The target is a bacterial transcriptional regulator of the AraC family, or possibly one domain of it: MKNDSEIGLHCPDRRVVNAVGLMRQRTFEPGSIASIAQAIGTTERELTRLFRKHLRVAPLQYWRGMRLNTAKWMVVNSDRSITQIAYECGFTDSSHLIHWFKREYNVTPSKLRRLQSDFGVH

The starting binder is a nanobody: QVQLQESGGGLVQAGGSLRLSCAASGNIFRFDYLGWYRQAPGKEREFVAAIDYYLVTHYADSVKGRFTISRDNAKNTVYLQMNSLKPEDTAVYYCASIDRGYWGQGTQVTVSS

A model of the two together, with the target as the first chain:
């Protein structure tokens, strides 16, 4: 596709591009890296090697980053409860989401919501 | 600081296409959303689309299926592909660092009948 490199992820290895695409389609699913690797026809070990080589991060860490950033969007731009957001973004419960959210953003989801932004898309 | 420079605006016939570009420079964090807002004369600025480093996207309902946002992380450049343009898409389009509140100067898009 002549527009994929201008519109999406720039990476010379198409397996990495395909894996990231699946992670985006499945952002809301509590999935495994093994299932991503199987779906694109490779092994978890090879996928890890490729992600570290091209994206400088393990596949699980990359996918969790997607989920956390999607959760942040929902926290700021929706009325959904933190519990609902946790389930929708593939976390086991709100405590699981809050744990990783604080580590990434240095603020809890509830506090971020209270710090309203005029820039939000309400 | 973040600086944003839009390009690609212009005049186009209804049903046509345009691609907007936004070059971002400065300290752009991995978890920041970059995106597009638009403002028609006499109207409030409205959200169009957003994308983050992980290529997670969000769209306003009015543009879903017609507009595609994409991002080149190596160039710190965000693109908005606008297809099936309508006269109501006429507006100044602003690139934005949504989480940090930085705005570009805007680029005019005019869709004629």
């Amino acid at each position: 596709m002549k527009n994929d490199s201008e519109i999406g992820l720039h990476c010379p290895d198409r397996r990495v591009v395909n894996a990231v695409g699946l992670m985006r389609q499945r952002t809301f699913e509590p999935g495994s890296i093994a299932s991503i690797a199987q779906a694109i026809g490779t092994t978890e070990r090879e996928l890890t090697r490729l992600f570290r080589k091209h994206l400088r991060v393990a596949p699980l860490q990359y996918w969790r980053g997607m989920r956390l950033n999607t959760a942040k969007w929902m926290v700021v731009n929706s009325d959904r409860s933190i519990t609902q957001i946790a389930y929708e973004c593939g976390f086991t419960d709100s405590s699981h989401l809050i744990h990783w959210f604080k580590r990434e953003y240095n603020v809890t989801p509830s506090k971020l919501r209270r710090l309203q932004s005029d820039f939000g898309v309400h | 600081q973040v600086q944003l420079q839009e390009s690609g605006g212009g005049l186009v016939q209804a049903g046509g296409s345009l691609r907007l570009s936004c070059a971002a420079s400065g300290n752009i964090f991995r978890f920041d959303y970059l995106g597009w807002y638009r403002q028609a004369p006499g109207k409030e600025r409205e959200f169009v689309a957003a994308i983050d480093y992980y290529l997670v996207t969000h769209y306003a309902d009015s543009v879903k299926g017609r507009f595609t946002i994409s991002r080149d992380n190596a160039k710190n450049t965000v693109y908005l592909q606008m297809n099936s343009l309508k006269p109501e898409d006429t507006a100044v389009y602003y690139c934005a660092s949504i989480d940090r509140g930085y705005w570009g100067q805007g680029t005019q898009v005019t869709v004629s009948s």

Residues are numbered sequentially along each chain, not by an antibody numbering scheme. All the structures and binding outcomes described here come from computation, not from measurement.

The site is mostly helical. At its center, the target's Tyr62, Gly65, Met66, Asn69, Lys72 and Trp73 run along one helix, with the N-terminal stretch and Arg24 on one side and Glu104 and Tyr105 on the other. The nanobody initially meets this surface with all three binding loops (CDR1, CDR2 and CDR3) and part of its framework. Each trial alters the best design so far, called the parent, and is compared with it.

Trial 1 changes His58→Phe in CDR2 and is computed to be unfavorable. The histidine rests against the target's Trp73, whereas the variant cannot be placed reliably on the target. Phenylalanine keeps a flat ring but lacks the ring nitrogens, so this position may need polarity as well as shape.

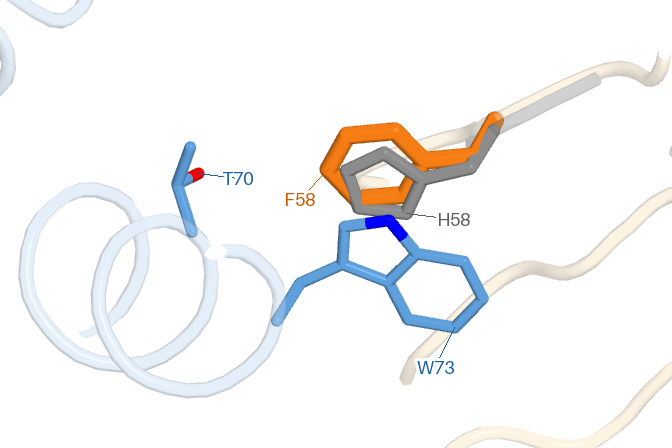
His58→Phe is shown near the target's Thr70 and Trp73, with the old side chain in gray, the new one in orange and target residues in blue. Throughout, dashed lines are the polar contacts of just the one model drawn; only those that persist from model to model count as bonds in the text.

Trial 2 combines Ile98→Met and Asp99→Gln in CDR3, and the pair is computed to be unfavorable. In the parent, Ile98 has no consistent contact, while Asp99 forms a salt bridge with the target's Lys72. The variant's binding arrangement is uncertain. Losing the negative charge is a plausible cause, but the two changes cannot be separated.

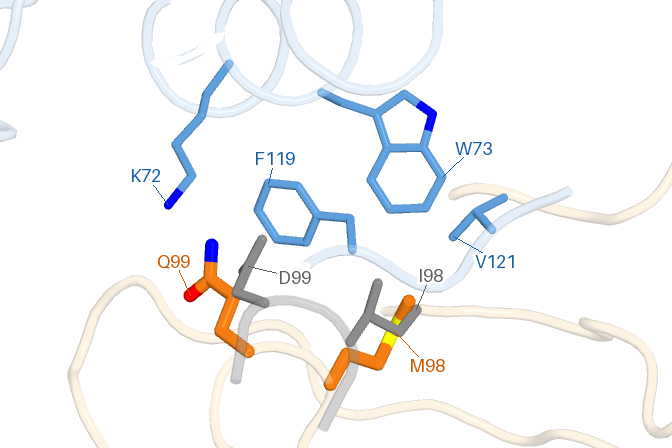
Ile98→Met and Asp99→Gln are shown with the target's Lys72, Trp73, Phe119 and Val121.

Trial 3 makes Phe31→Gly in CDR1 and Tyr53→Lys in CDR2, which together are computed to be favorable. Glycine gives up the ring's contact with the target's Tyr105 but keeps the backbone hydrogen bonds to Asn69 and Lys72. Lysine, like the tyrosine before it, only grazes the target's Tyr62, and the binder's Val56 gains contact with Arg24. A smaller, more flexible residue may help CDR1 settle, though this trial cannot assign the credit. Both changes enter the parent.

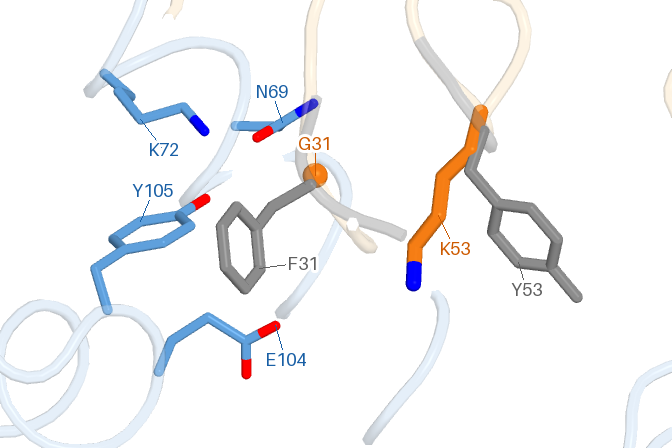
Phe31→Gly and Tyr53→Lys are shown with the target's Asn69, Lys72, Glu104 and Tyr105.

Trial 4, Ile98→Tyr, is computed to be unfavorable. In the current parent, Ile98 lies against the target's Trp73. Tyrosine leaves that contact and only brushes Gln116, and the nanobody shifts. The binder's Asp32 gains a salt bridge to Lys72, and its Leu55 a backbone hydrogen bond to Arg24, but these evidently do not compensate. The ring may be too bulky for this spot.

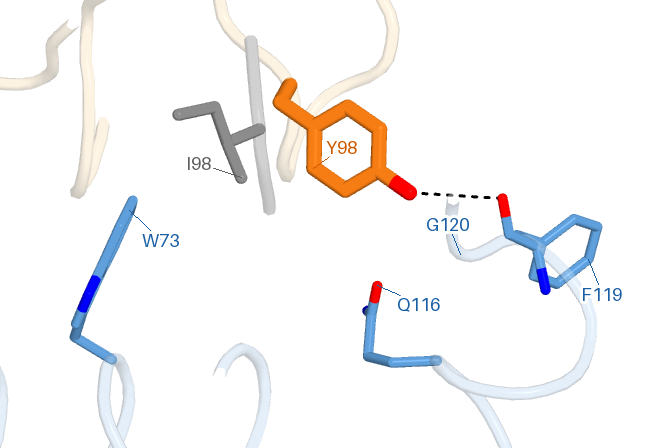
Ile98→Tyr is shown with the target's Trp73, Gln116, Phe119 and Gly120.

Trial 5 changes Tyr33→His in CDR1, and the result is computed to be favorable. Both rings sit against the target's Asn69 and Trp73, but histidine drops tyrosine's hydrogen bond to the Asn69 backbone. The contacts alone do not explain the gain, though a smaller ring may fit more comfortably. His33 is carried forward.

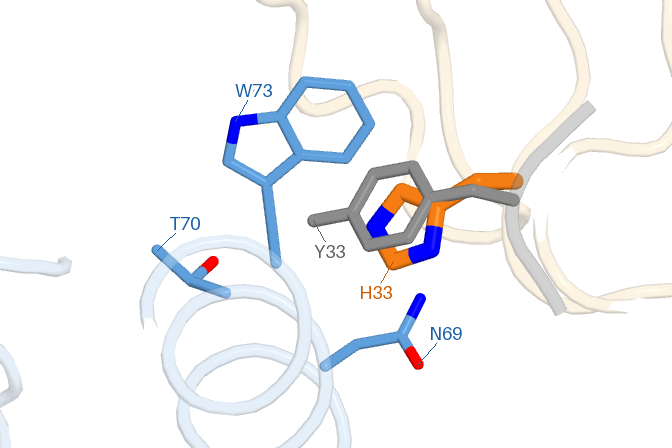
Tyr33→His is shown with the target's Asn69, Thr70 and Trp73.

In trial 6, Asp52→Leu in CDR2 is computed to be strongly unfavorable. Aspartate hydrogen-bonds to the target's Asn69, and with leucine no dependable complex emerges. Leucine is branched like aspartate but cannot accept a hydrogen bond, which suggests that the polar tip matters.

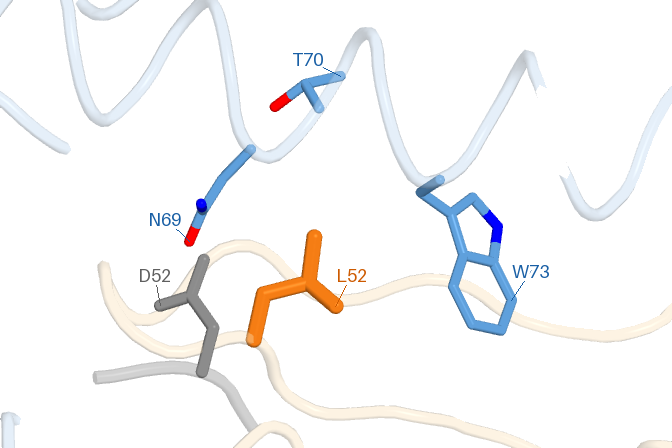
Asp52→Leu is shown with the target's Asn69, Thr70 and Trp73.

Trial 7 makes Tyr54→Asp, also in CDR2, and is computed to be highly unfavorable. The tyrosine spreads across the target's Tyr62, Gly65, Met66 and Asn69, while its backbone hydrogen-bonds to Arg24. The variant has no reliable placement. A glycine in a helix leaves a shallow hollow that a ring can cover, and a short, charged side chain probably serves that surface poorly.

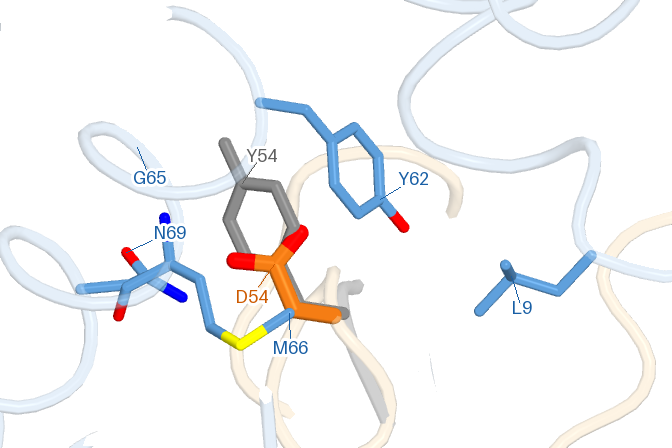
Tyr54→Asp, with the variant laid onto the earlier design's pose, is shown with the target's Leu9, Tyr62, Gly65, Met66 and Asn69.

Trial 8, Lys53→Tyr, restores the starting residue and is computed to be favorable. Either side chain makes only glancing contact with the target's Tyr62, so the benefit seems indirect. The nanobody shifts, the backbones of its Arg30 and Gly31 gain hydrogen bonds to Asn69 and Lys72 respectively, and its Leu55 reaches Ser5. Tyr53 joins the parent. In hindsight, the glycine probably drove the gain in trial 3, although it is never tested alone against the starting design.

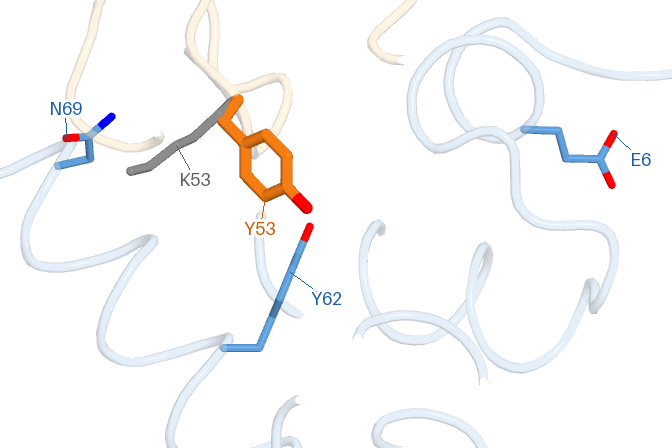
Lys53→Tyr is shown with the target's Glu6, Tyr62 and Asn69.

Trial 9 changes Ala50→Ser in CDR2, which is computed to be unfavorable. Both residues touch the target's Trp73, but the binder's Leu55 loses its contact with Ser5. The added hydroxyl finds no hydrogen-bond partner on the target, so a plain methyl group may suit the tryptophan better.

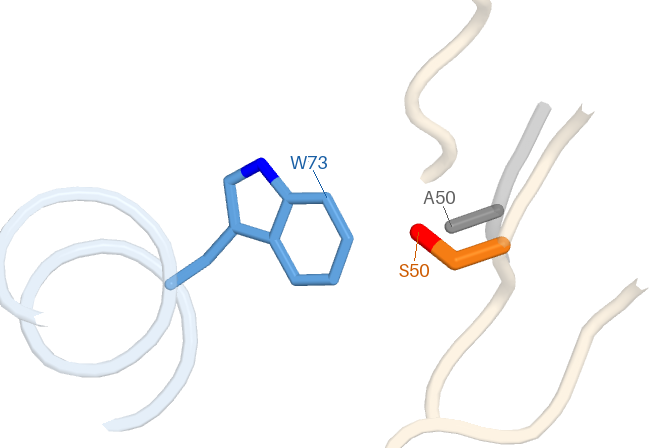
Ala50→Ser is shown beside the target's Trp73.

In trial 10, Asp52→Tyr is computed to be strongly unfavorable. The parent's hydrogen bond to the target's Asn69 gives way to a complex too uncertain to interpret. Tyrosine can hydrogen-bond, but only at the end of a long ring. Taken with the leucine result, this suggests a need for a short, polar side chain.

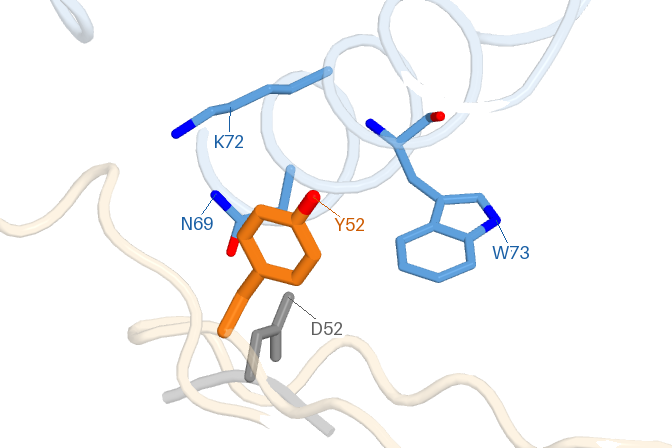
Asp52→Tyr is shown with the target's Asn69, Lys72 and Trp73.

Trial 11 makes Tyr54→His and is computed to be unfavorable by a wide margin. Histidine still meets the target's Tyr62, Gly65 and Met66, and it hydrogen-bonds to Asn69, but the binder's Asp52 loses its own bond to that residue. Leu55 takes over the backbone bond to Arg24 while losing Ser5, and Val56 parts from Arg24. The smaller, more polar ring appears to unsettle much of CDR2.

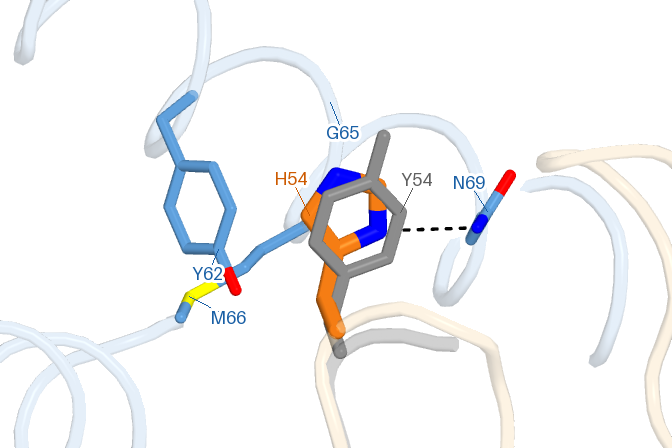
Tyr54→His is shown with the target's Tyr62, Gly65, Met66 and Asn69.

Trial 12 changes Leu55→His in CDR2, with an outcome computed to be unfavorable. Leucine nestles among the target's Ser5, Gly8, Leu9 and Arg24. Histidine lies against Ile7, Gly8 and Leu9 and hydrogen-bonds to the backbone of the first two, but the binder's residues 54 to 56 all lose their hold on Arg24. A nonpolar side chain spanning this gap seems worth more than the new polar bonds.

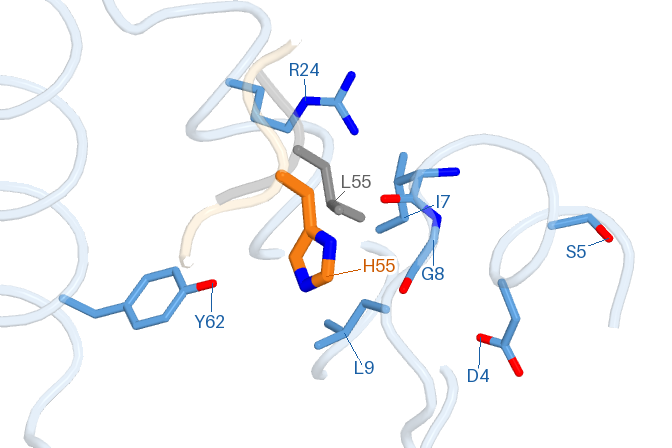
Leu55→His is shown with the target's Asp4, Ser5, Ile7, Gly8, Leu9, Arg24 and Tyr62.

Trial 13 pairs Asp32→Gly in CDR1 with Tyr54→Thr, a combination computed to be highly unfavorable. In the parent, Asp32 only skims the target's Asn69, while Tyr54 covers the patch around Gly65. The variant's position on the target is unresolved. Losing the ring fits the other results at position 54, but the glycine may contribute too.

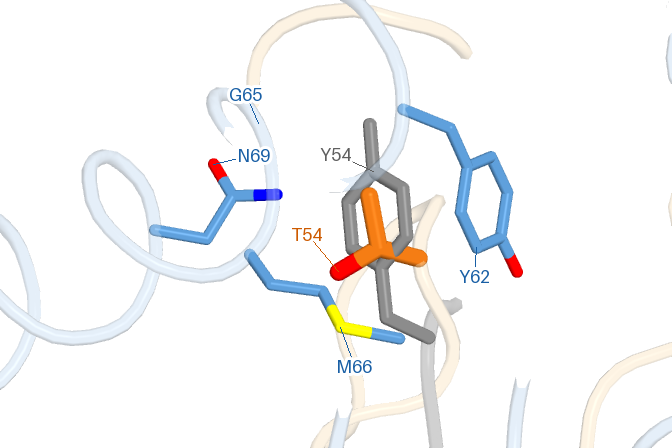
Tyr54→Thr is shown with the target's Tyr62, Gly65, Met66 and Asn69.

In trial 14, Asp32→Leu alone is computed to be strongly unfavorable. Aspartate's faint contact with the target's Asn69 disappears, and the nanobody shifts. The binder's His33 gains contact with Lys72 and its Asp99 a backbone bond to Gln116, but Leu55 and Val56 leave Arg24, and Leu55 also leaves Ser5. So little direct contact cannot explain so large a loss; Asp32 may help shape the loop or complement the nearby positive charge.

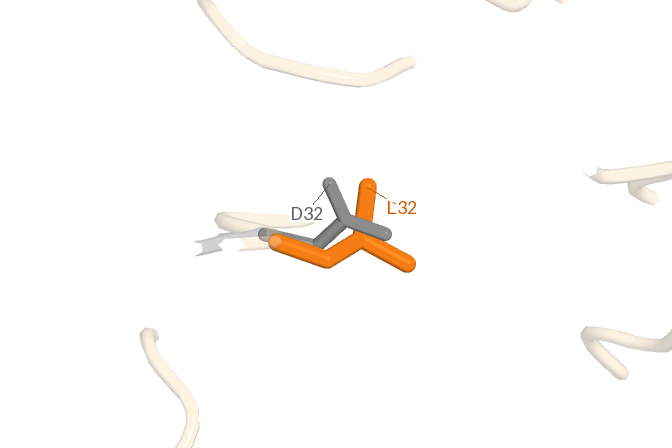
Asp32→Leu is shown with no target residue close enough to be drawn.

Trial 15 combines Tyr53→Phe and Ile98→Thr and is computed to be about neutral. Neither new residue keeps a lasting contact, so the light touch on the target's Tyr62 and the isoleucine's contact with Trp73 both go. The binder's Leu55 also loses Leu9. Unless the changes offset each other, the tyrosine hydroxyl and the isoleucine contact appear dispensable. The parent stays as it is.

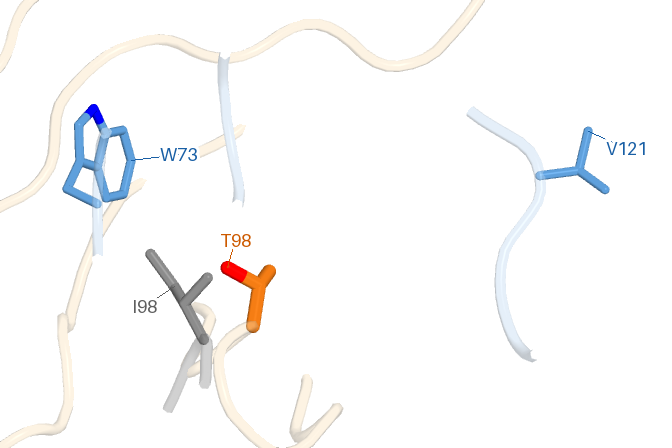
Ile98→Thr is shown with the target's Trp73 and Val121.

Trial 16 makes Val56→Trp in CDR2 and is computed to be very unfavorable. Valine fits against the target's Arg24 and Met66, whereas tryptophan abandons Met66 and extends along Arg24 to Thr27 and Phe28. The backbone bond to Arg24 passes from the binder's Tyr54 to Leu55, which loses its snug contacts with Ser5 and Arg24. The large ring probably pushes its neighbors out of place.

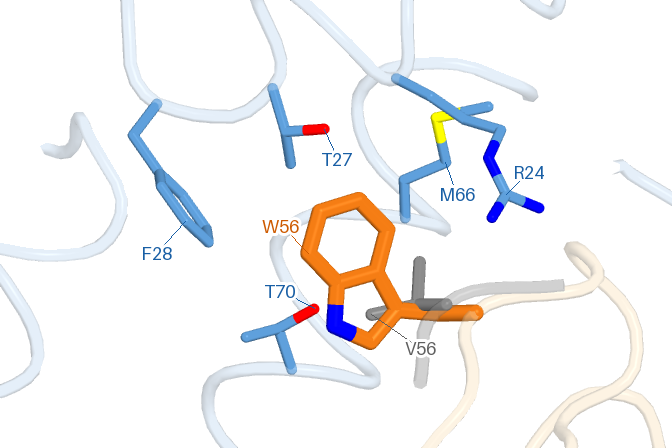
Val56→Trp is shown with the target's Arg24, Thr27, Phe28, Met66 and Thr70.

Trial 17, Gly31→Pro, is computed to be unfavorable. The backbone hydrogen bond at this position switches from the target's Lys72 to Asn69, and the binder's Arg30 loses its bond to Asn69. Proline restricts the backbone, and may prevent the loop shape that holds both partners at once.

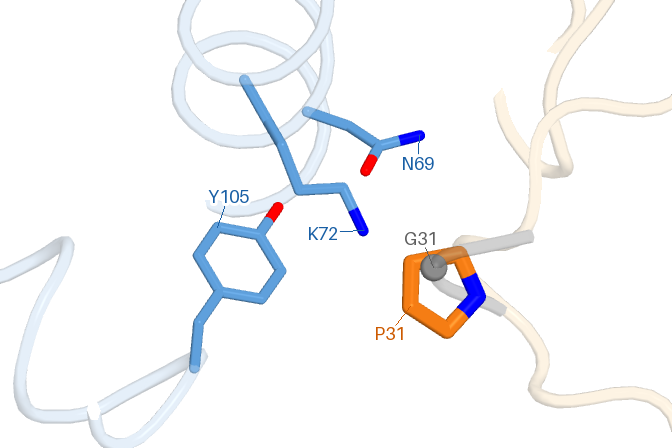
Gly31→Pro is shown with the target's Asn69, Lys72 and Tyr105.

Trial 18 makes Gly31→Glu and Asp32→Tyr, together computed to be strongly unfavorable. Glutamate loses glycine's backbone bond to the target's Lys72 and forms no salt bridge in its place, only brushing Asn69, Lys72 and Tyr105. Tyrosine, like aspartate, makes marginal contact with Asn69. Either change could be responsible, since both positions have already proved sensitive.

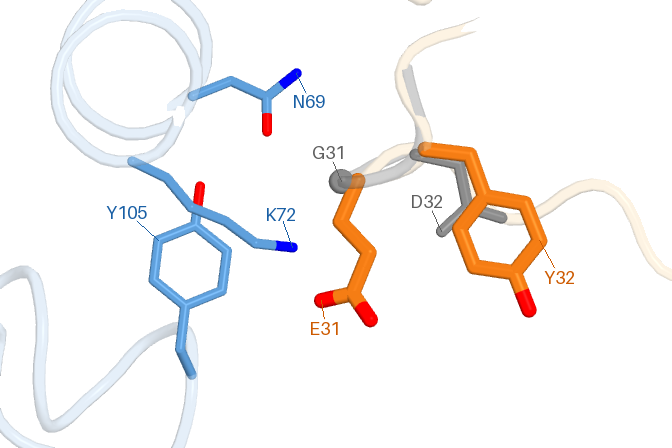
Gly31→Glu and Asp32→Tyr are shown with the target's Asn69, Lys72 and Tyr105.

The best design overall is the parent made in trial 8: QVQLQESGGGLVQAGGSLRLSCAASGNIFRGDHLGWYRQAPGKEREFVAAIDYYLVTHYADSVKGRFTISRDNAKNTVYLQMNSLKPEDTAVYYCASIDRGYWGQGTQVTVSS

It differs from the starting nanobody only by Phe31→Gly and Tyr33→His. Its predicted binding is much improved, and its interface is modelled with confidence.

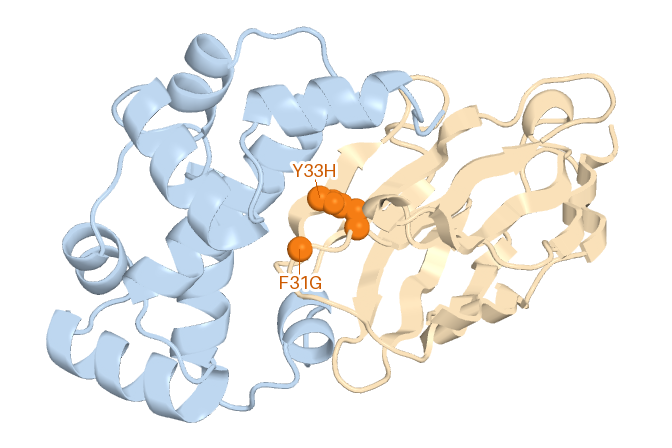
The whole final complex is shown with the target in pale blue, the binder in pale orange and the side chains that differ from the start as orange spheres.

For this target, the predictions favor a closely fitted CDR2: a short polar Asp52 bonded to the target's Asn69, a broad Tyr54 ring over Gly65 and its neighbors, a nonpolar Leu55 between the N-terminal stretch and Arg24, and a compact Val56 against Arg24 and Met66. Around the target's Trp73, they favor a small nonpolar Ala50 and histidines at binder positions 33 and 58, alongside the framework's Phe47. In CDR1, they favor Gly31, with backbone bonds from the loop to Asn69 and Lys72, and the retention of Asp32 despite its slight contact. Asp99 supplies a salt bridge to the target's Lys72, though its value is not isolated. Binder position 53 seems to prefer an aromatic ring to lysine, and position 98 appears to tolerate threonine. The predictions argue against bulk at binder positions 52, 56 and 98, a smaller residue at 54, proline at 31, leucine at 32, and new contacts gained at the cost of CDR2's fit against the target's Arg24.